User: The target is a RelE/ParE family toxin of a type II toxin-antitoxin system, from a Microbacteriaceae bacterium: MLDSPEWTLEWSLKADRQIRKLDKSVVQRVLRKLEWLKQNPNPRELLTELKDNWAGCYRLRIQEYRVILEILEGTHTLLVLEVGHRKDIYSDQ

The starting binder is a nanobody: QVQLVESGGGLVQAGGSLRLSCAASGSISNLNFKGWYRQAPGKQREVVATSIILFLYDYADSVKGRFTISRDNDKNTVDLQMNNLKPEDTADYYCRARLEVGARNYYDYWGQGTQVTVSS

Here is the predicted structure of the unmutated complex.
């Protein structure tokens, strides 16, 4: 049986700084959702493609929080670019 | 340009300890340390420890409980403390980092390696 390999999850410096500001319970929810995402062979189907300034990136929604991702097909990598409350993740922050 | 330089390798008897350091030369403000890797003679390079988030690291099962990554802010290095060393830990050890120069501009760098030999 051929299975797709699990996606590799990597974090940008900005995303690392952002998640350190979140409560532990929120961090755990985000990490669980990302673990679920990386185990899916077609993670794009579970994400919202962004437009305009974020064209080519994707959003994962976790209640009032958002994760912004890039999908790097060549290295089978999900790169977390930003994470935070929806009010904080938009460019006016 | 960024260069990564590992140091601290050497010959040690089983049960001993070593501390490896990974230092970067060049522009380091946007340098994202990703992990330590090793390659034994005749084998493929394998993960020793990788960065996940919040200075949290995921360790290979074979080193868990014995190896610890820490950041030394005084020396501006990322270190690998290796305790209770075993002959099977013998390998060249490499650090990896990603330079993040823009929203979507990323460059991976590898060090040249430092040799660890653990004698029985």
């Amino acid at each position: 049986m051929l299975d797709s390999p699990e996606w590799t999850l990597e974090w940008s410096l900005k995303a690392d700084r952002q998640i350190r500001k979140l409560d532990k319970s929120v961090v755990q929810r985000v990490l669980r959702k990302l673990e679920w995402l990386k185990q899916n062979p077609n993670p794009r189907e579970l994400l919202t493609e962004l437009k305009d300034n974020w064209a080519g990136c994707y959003r994962l929604r976790i209640q009032e929080y958002r994760v912004i991702l890039e999908i790097l097909e060549g290295t089978h990598t999900l790169l977390v670019l930003e994470v935070g409350h929806r009010k904080d993740i938009y460019s006016d922050q | 340009q960024v260069q990564l330089v590992e140091s601290g390798g050497g010959l040690v008897q089983a049960g001993g300890s070593l501390r490896l350091s990974c230092a970067a030369s060049g522009s380091i403000s946007n340098l994202n340390f990703k992990g330590w890797y090793r390659q034994a003679p005749g084998k493929q390079r394998e993960v020793v420890a990788t960065s996940i988030i919040l200075f949290l690291y995921d360790y290979a099962d074979s080193v868990k409980g014995r190896f610890t990554i820490s950041r030394d802010n005084d020396k501006n290095t990322v270190d690998l403390q290796m305790n209770n060393l075993k002959p099977e830990d013998t390998a060249d050890y490499y650090c990896r980092a990603r330079l993040e120069v823009g929203a979507r501009n990323y460059y991976d760098y590898w060090g040249q390696g430092t040799q660890v030999t653990v004698s029985s």

Where does it sit?

Reply: Numbering each chain sequentially, the binder's CDR1 and CDR3 meet the target from Glu10 to Leu13. CDR2 covers target Trp11 and helical residues including Ile19 and Arg20, while CDR3 also reaches target Glu70 and Leu79. Every structure and binding outcome here is computed, not measured.

User: What do I53L and F55D do in the first trial?

Reply: In CDR2, Ile53 rests against target Trp11, Ile19 and Leu31, and Phe55 against Arg20. The pair gives a predicted gain and becomes the current lead. Leu53 contacts target Trp11, Asp16 and Ile19, while Asp55 forms a salt bridge with Arg20. Charge pairing may help, though neither mutation is tested alone.

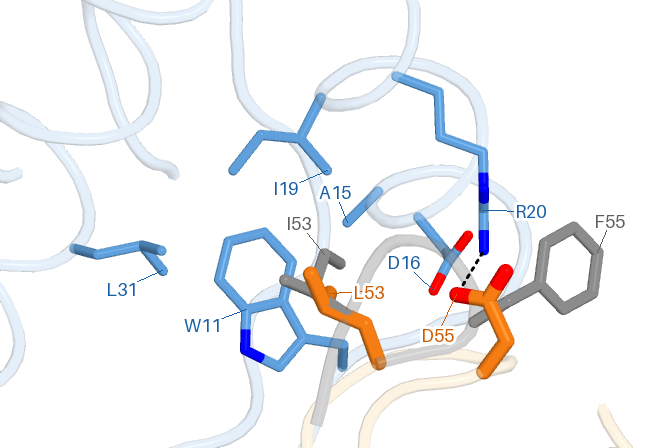
I53L and F55D near target Trp11, Ile19 and Arg20, with old side chains gray, new ones orange and target residues blue. Throughout, dashed lines are the polar contacts of just the one model drawn; the description keeps to bonds found in a majority of the models.

User: What about A103V with N105D?

Reply: Neither CDR3 residue has a steady target contact. Computed binding goes up, and both mutations are kept. Val103 nestles against target Lys14, Trp54 and Leu81, while Asp105 has no partner. The added hydrophobic contact is a plausible cause.

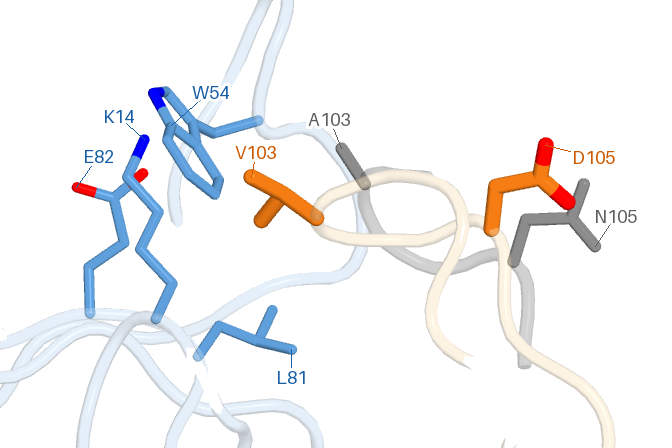
A103V and N105D with target Lys14, Trp54 and Leu81.

User: And L31I with N32I, in CDR1?

Reply: Binder Leu31 grazes target Leu13, while Asn32 leans on it and hydrogen-bonds to the Trp11 backbone. The predicted loss is large, so the current lead stays. Ile31 makes no steady contact, and Ile32 lies against target Ser12 and Leu13. Its side chain cannot hydrogen-bond, which may leave the backbone unsatisfied.

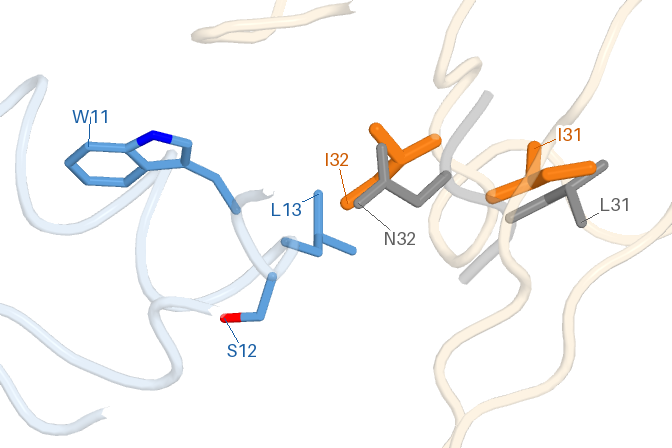
L31I and N32I beside target Trp11, Ser12 and Leu13.

User: How do L54I and R104E fare?

Reply: Binder Leu54 touches target Arg20, and its backbone hydrogen-bonds to Asp16. Arg104 bonds to the target backbone at Asn53 and Ala55 and lies against Trp54 and Cys57. This variant is expected to be a much weaker binder and is dropped. Ile54 keeps the backbone bond and adds one to Arg20, but Glu104 sits beside target Glu70, and Val103 loses target Trp54 and Leu81. Repulsion between the glutamates probably contributes.

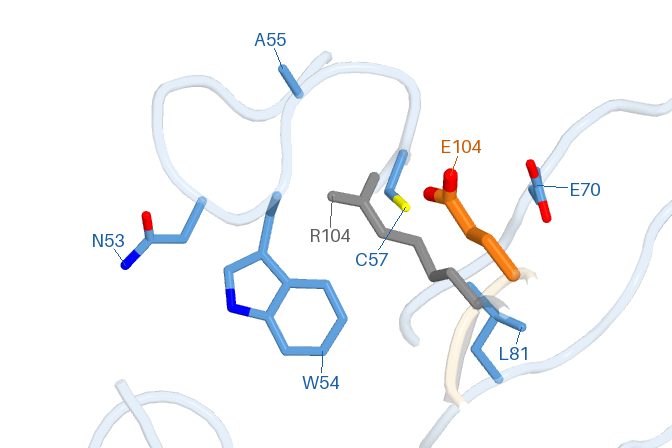
R104E among target Trp54, Cys57 and Glu70.

User: What happens with N32M and Y106H?

Reply: Binder Asn32 bonds to the target's Trp11 backbone, while Tyr106 in CDR3 hydrogen-bonds to target Glu70 and touches Leu79. Computed binding goes down sharply. Met32 contacts target Leu13 and Asp16, and His106 keeps only Leu79. Both hydrogen bonds disappear, and either could matter.

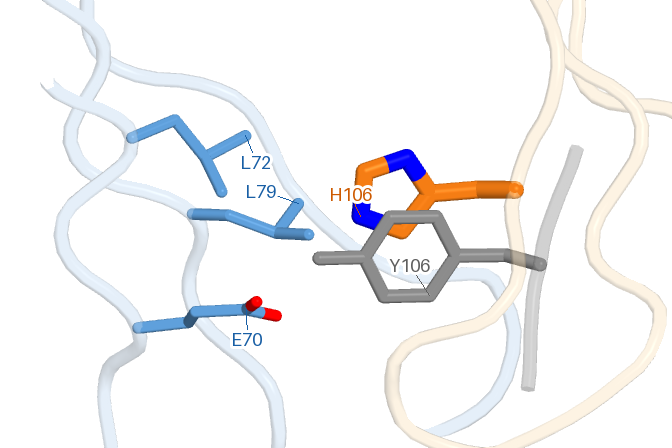
Y106H with target Glu70, Leu72 and Leu79.

User: What does L53F do alone?

Reply: Binder Leu53 rests on target Trp11. Predicted binding is about the same, so leucine stays. Phe53 also reaches target Ile19 and Leu31, but Val103 loses Leu81, perhaps offsetting the extra contact.

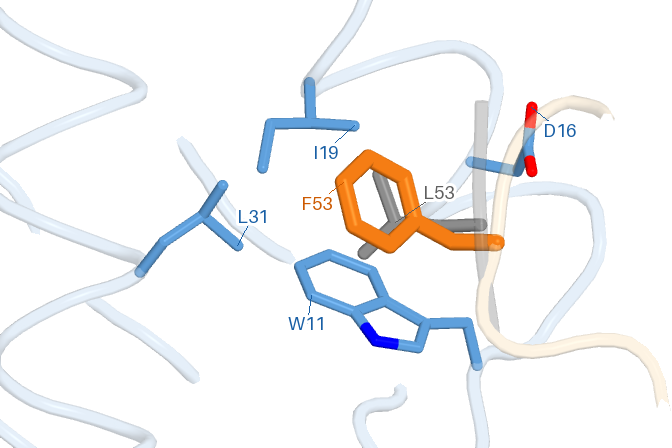
L53F near target Trp11, Ile19 and Leu31.

User: And V101R?

Reply: Val101 in CDR3 has no steady partner on the target. The mutation is predicted to boost binding and joins the current lead. Arg101 has no steady partner either, so the contacts do not explain the result.

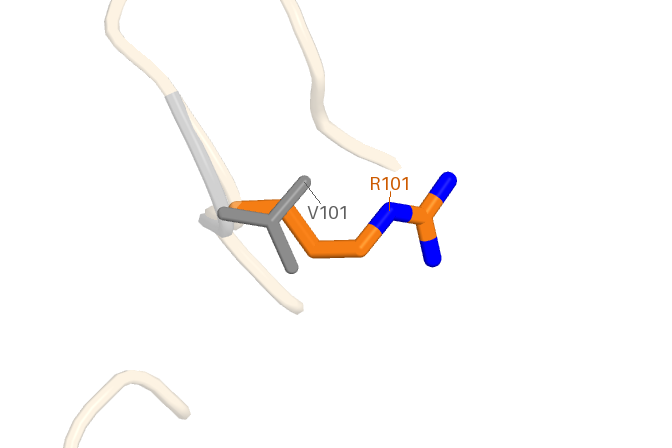
V101R, with no target residue close enough to draw.

User: What follows from Y106G?

Reply: Binder Tyr106 lies against target Glu70 and Leu79, hydrogen-bonding to the former. The result is a large predicted loss. Gly106 keeps neither contact, Arg98 loses its salt bridge to target Glu10, and Leu53 leaves Asp16. This single mutation suggests that the tyrosine both grips the target and steadies the wider interface.

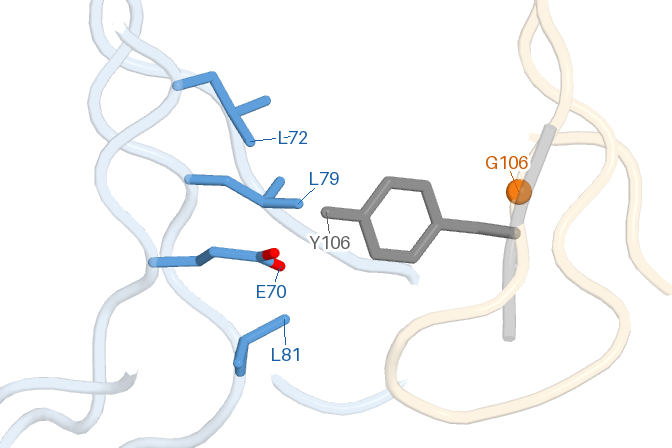
Y106G beside target Glu70, Leu72, Leu79 and Leu81.

User: How about L54F?

Reply: Binder Leu54 touches target Arg20 and bonds through its backbone to Asp16. Computed binding holds level, and the mutation is set aside. Phe54 lies against target Ile19 and Arg20 without that hydrogen bond, possibly an even trade.

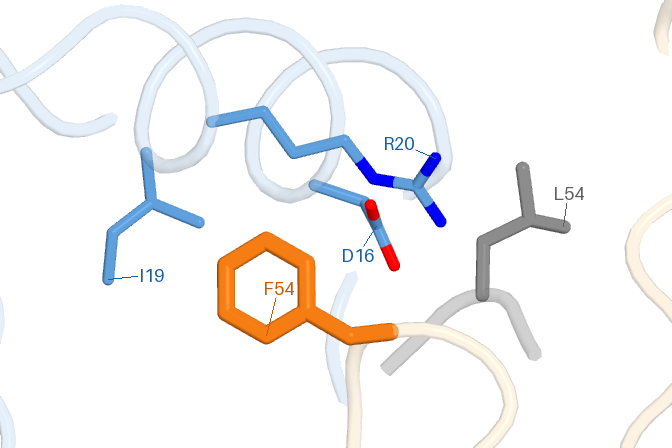
L54F with target Asp16, Ile19 and Arg20.

User: What does I52D do?

Reply: Ile52 in CDR2 only brushes target Trp11. No real change in binding is predicted, so the current lead stands. Asp52 makes no steady contact, suggesting a position peripheral enough to accept a charge.

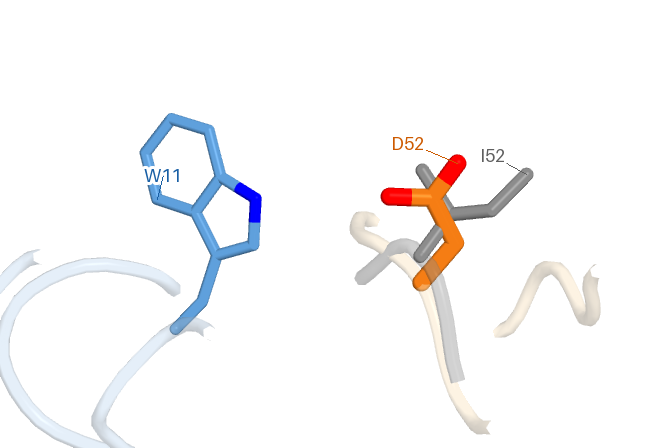
I52D near target Trp11.

User: And R104L with Y106R?

Reply: Binder Arg104 holds the target loop from Asn53 to Cys57 and forms a salt bridge with Glu70, the hydrogen-bond partner of Tyr106. The pair is predicted to diminish binding greatly. Leu104 merely skims the target, while Arg106 pairs with Glu70 and touches Leu79. A relocated salt bridge apparently cannot replace what the two original side chains supply together.

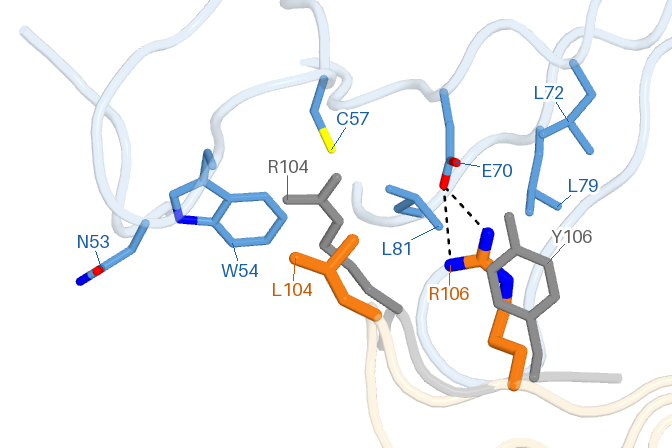
R104L and Y106R among target Cys57, Glu70 and Leu79.

User: What about R98Y and E100R?

Reply: In CDR3, Arg98 forms a salt bridge with target Glu10, while Glu100 lies along Ser12 and Leu13 and bonds to the Leu13 backbone. Computed binding goes down steeply. The variant cannot be placed reliably on the target, so its contacts are unknown. Disrupting two polar attachments at once may be responsible.

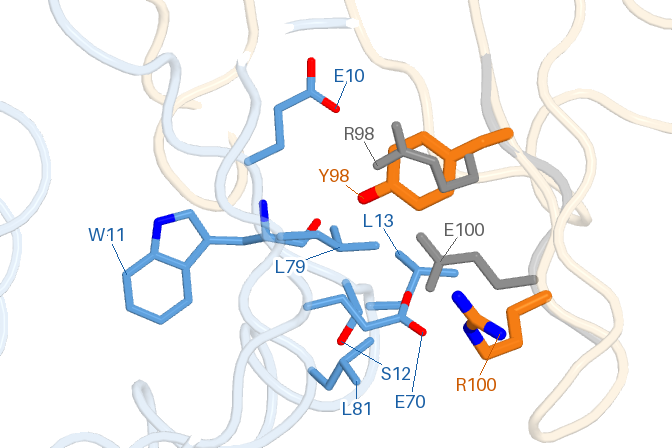
R98Y and E100R, laid onto the earlier design's pose, near target Glu10, Ser12 and Leu13.

User: How does the trial of S29T and D55Y turn out?

Reply: Binder Ser29 grazes target Leu13, and Asp55 makes only glancing contact with Arg20 in the current lead. Expected binding is essentially unchanged, and neither mutation is kept. Neither new residue has a steady contact, so the salt bridge seen earlier at Asp55 looks dispensable.

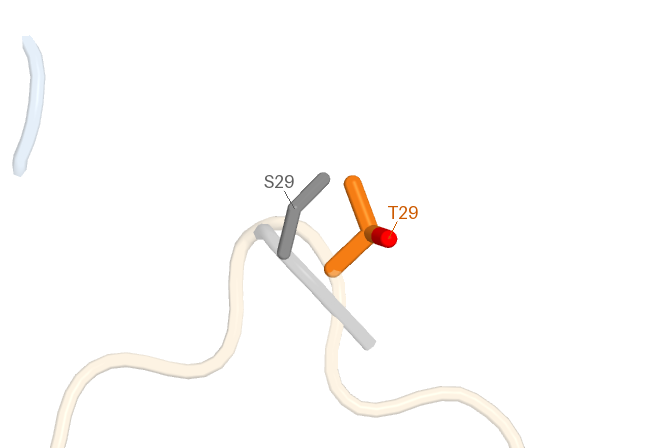
S29T, with no target residue near enough to show.

User: What do N32R and L53S do?

Reply: Binder Asn32 bonds to the target's Trp11 backbone, and Leu53 covers Trp11, Asp16 and Ile19. A much weaker binder is expected. No dependable arrangement of the complex emerges. Arginine may be too long for the backbone site and serine too small and polar for the patch, but their effects cannot be separated.

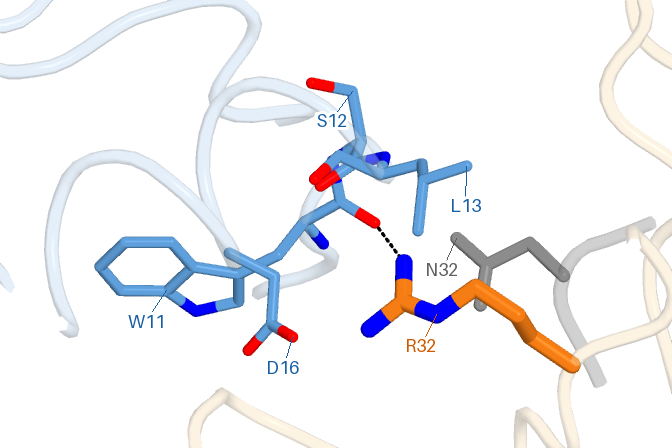
N32R with target Trp11, Ser12, Leu13 and Asp16.

User: And I52P with R98N?

Reply: Binder Ile52 lightly touches target Trp11, and Arg98 pairs with Glu10. This brings a large predicted loss. Neither replacement holds a contact, and CDR3 loses packing against target Trp54, Glu70 and Leu81. The missing salt bridge is a likely factor, though proline could also distort CDR2.

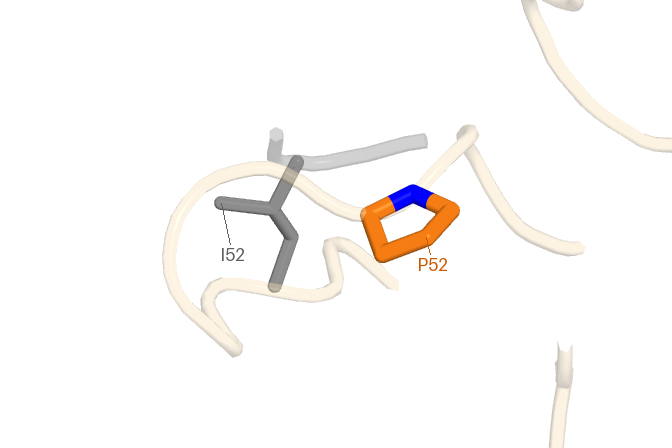
I52P, with no target residue within drawing range.

User: What comes of V103L and R104N?

Reply: Binder Val103 sits against target Lys14, Trp54 and Leu81, while Arg104 engages Glu70 and the loop around Trp54. These mutations are predicted to diminish binding severely. Leu103 touches target Cys57 instead, and the Asn104 backbone bonds to Glu70, which Tyr106 lets go. CDR3 seems to shift unfavorably, despite a new bond from Arg98 to the target's Trp11 backbone.

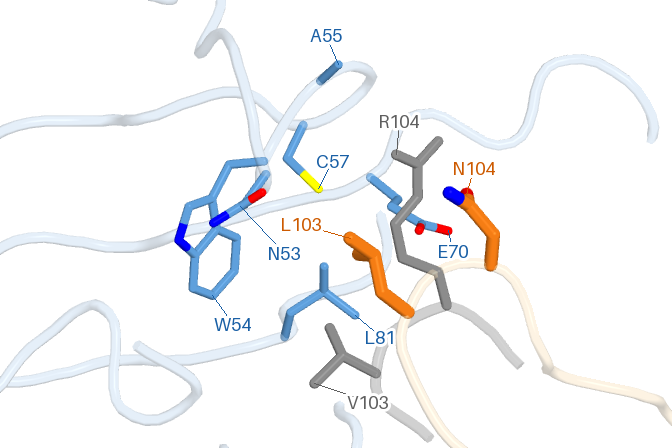
V103L and R104N near target Trp54, Cys57 and Glu70, with the old binder laid onto the new pose.

User: How about L53Y with R96Y?

Reply: Binder Leu53 contacts target Trp11, Asp16 and Ile19, and Arg96 in CDR3 forms a salt bridge with Glu10. Computed binding goes far down. Tyr53 meets target Trp11 and Leu31, Tyr96 has no steady partner, and binder Lys34 loses its bond to the Trp11 backbone. Since phenylalanine is tolerated at position 53, suspicion falls on the lost salt bridge, though tyrosine's hydroxyl could also hurt.

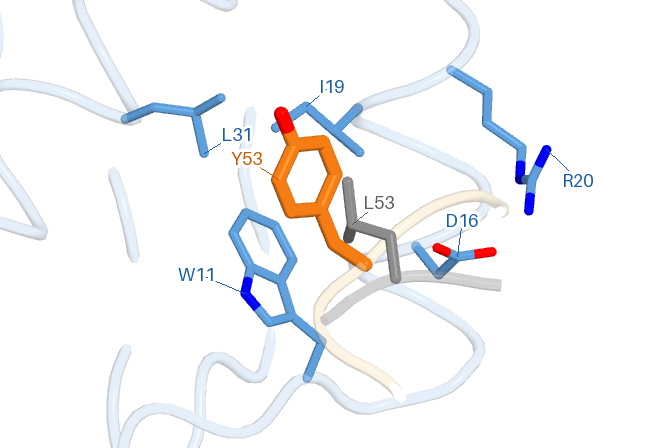
L53Y among target Trp11, Ile19 and Leu31.

User: What does R96M do by itself?

Reply: Binder Arg96 pairs with target Glu10. The predicted loss is large, and the current lead is retained. Met96 makes no steady contact, and Val103 and Arg104 lose some of theirs. Binder Lys34 picks up a salt bridge to Glu10 but apparently cannot compensate, which points to a need for the arginine's charge at this position.

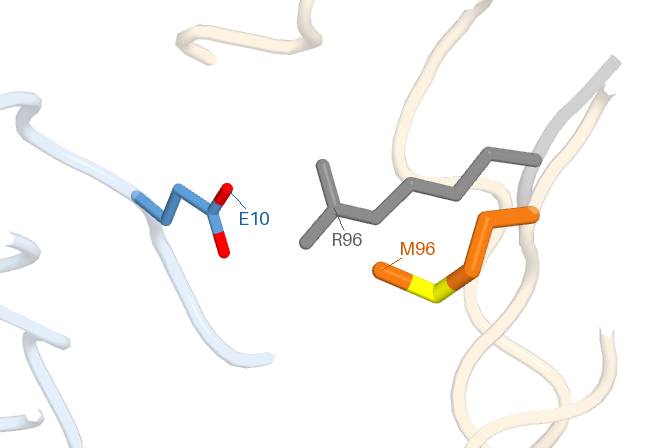
R96M beside target Glu10.

User: And L54F together with R104T?

Reply: Binder Leu54 contacts target Asp16 and Arg20. Arg104 bonds to the target backbone at Asn53 and Ala55, touches Trp54 and Cys57, and pairs with Glu70. The variant is expected to be a stronger binder and becomes the current lead. Phe54 spreads over target Ile19, Arg20 and Val27, while Thr104 only skims Cys57, Glu70 and Leu81. Because L54F alone is neutral, threonine appears to help, at least alongside it. Its sparse contacts do not explain why.

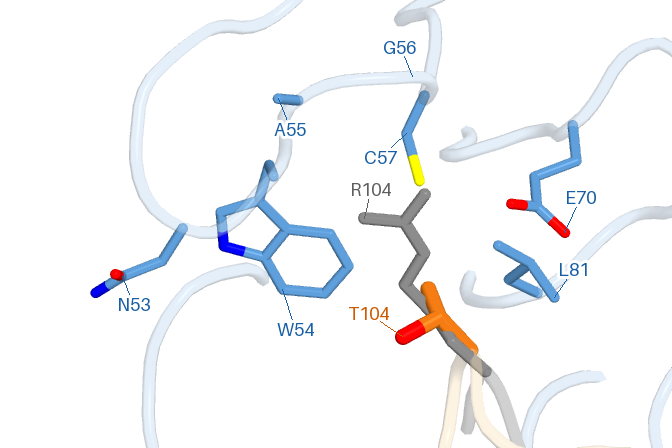
R104T with target Trp54, Cys57, Glu70 and Leu81.

User: Which design comes out best overall?

Reply: That one, carrying I53L, L54F, F55D, V101R, A103V, R104T and N105D. Its interface is confidently modelled, and it shows a large predicted gain over the start: QVQLVESGGGLVQAGGSLRLSCAASGSISNLNFKGWYRQAPGKQREVVATSILFDLYDYADSVKGRFTISRDNDKNTVDLQMNNLKPEDTADYYCRARLERGVTDYYDYWGQGTQVTVSS

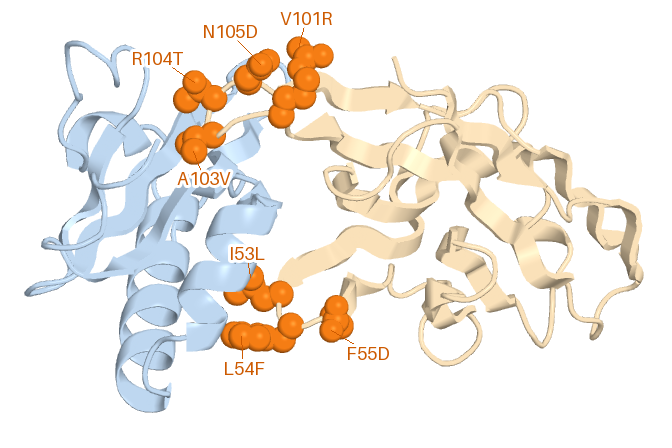
The whole final complex, with the target pale blue, the binder pale orange and side chains that differ from the start as orange spheres.

User: What does this target want from a binder?

Reply: The predictions favor arginines at binder positions 96 and 98 facing target Glu10, and tyrosine at 106 spanning Glu70 and Leu79. Single mutations support Arg96 and Tyr106. The case for Arg98, and for Asn32 and Glu100 as hydrogen-bond partners of the target backbone, rests on paired mutations. Binder Lys34 also bonds to that backbone but is untested.

Around this polar core, they favor hydrophobic side chains: leucine or phenylalanine at 53 over target Trp11, phenylalanine at 54 against the helices when paired with Thr104, and valine at 103 against target Trp54 and Leu81. Arg101 is favored without a visible contact, and binder positions 29, 52 and 55 tolerate some change.

They argue against removing the charges facing target Glu10, trading backbone hydrogen bonds for bulk, or placing an acid beside target Glu70. Binder position 104 accepts arginine or threonine, whereas glutamate, leucine and asparagine there each accompany a large predicted loss, always alongside a second mutation.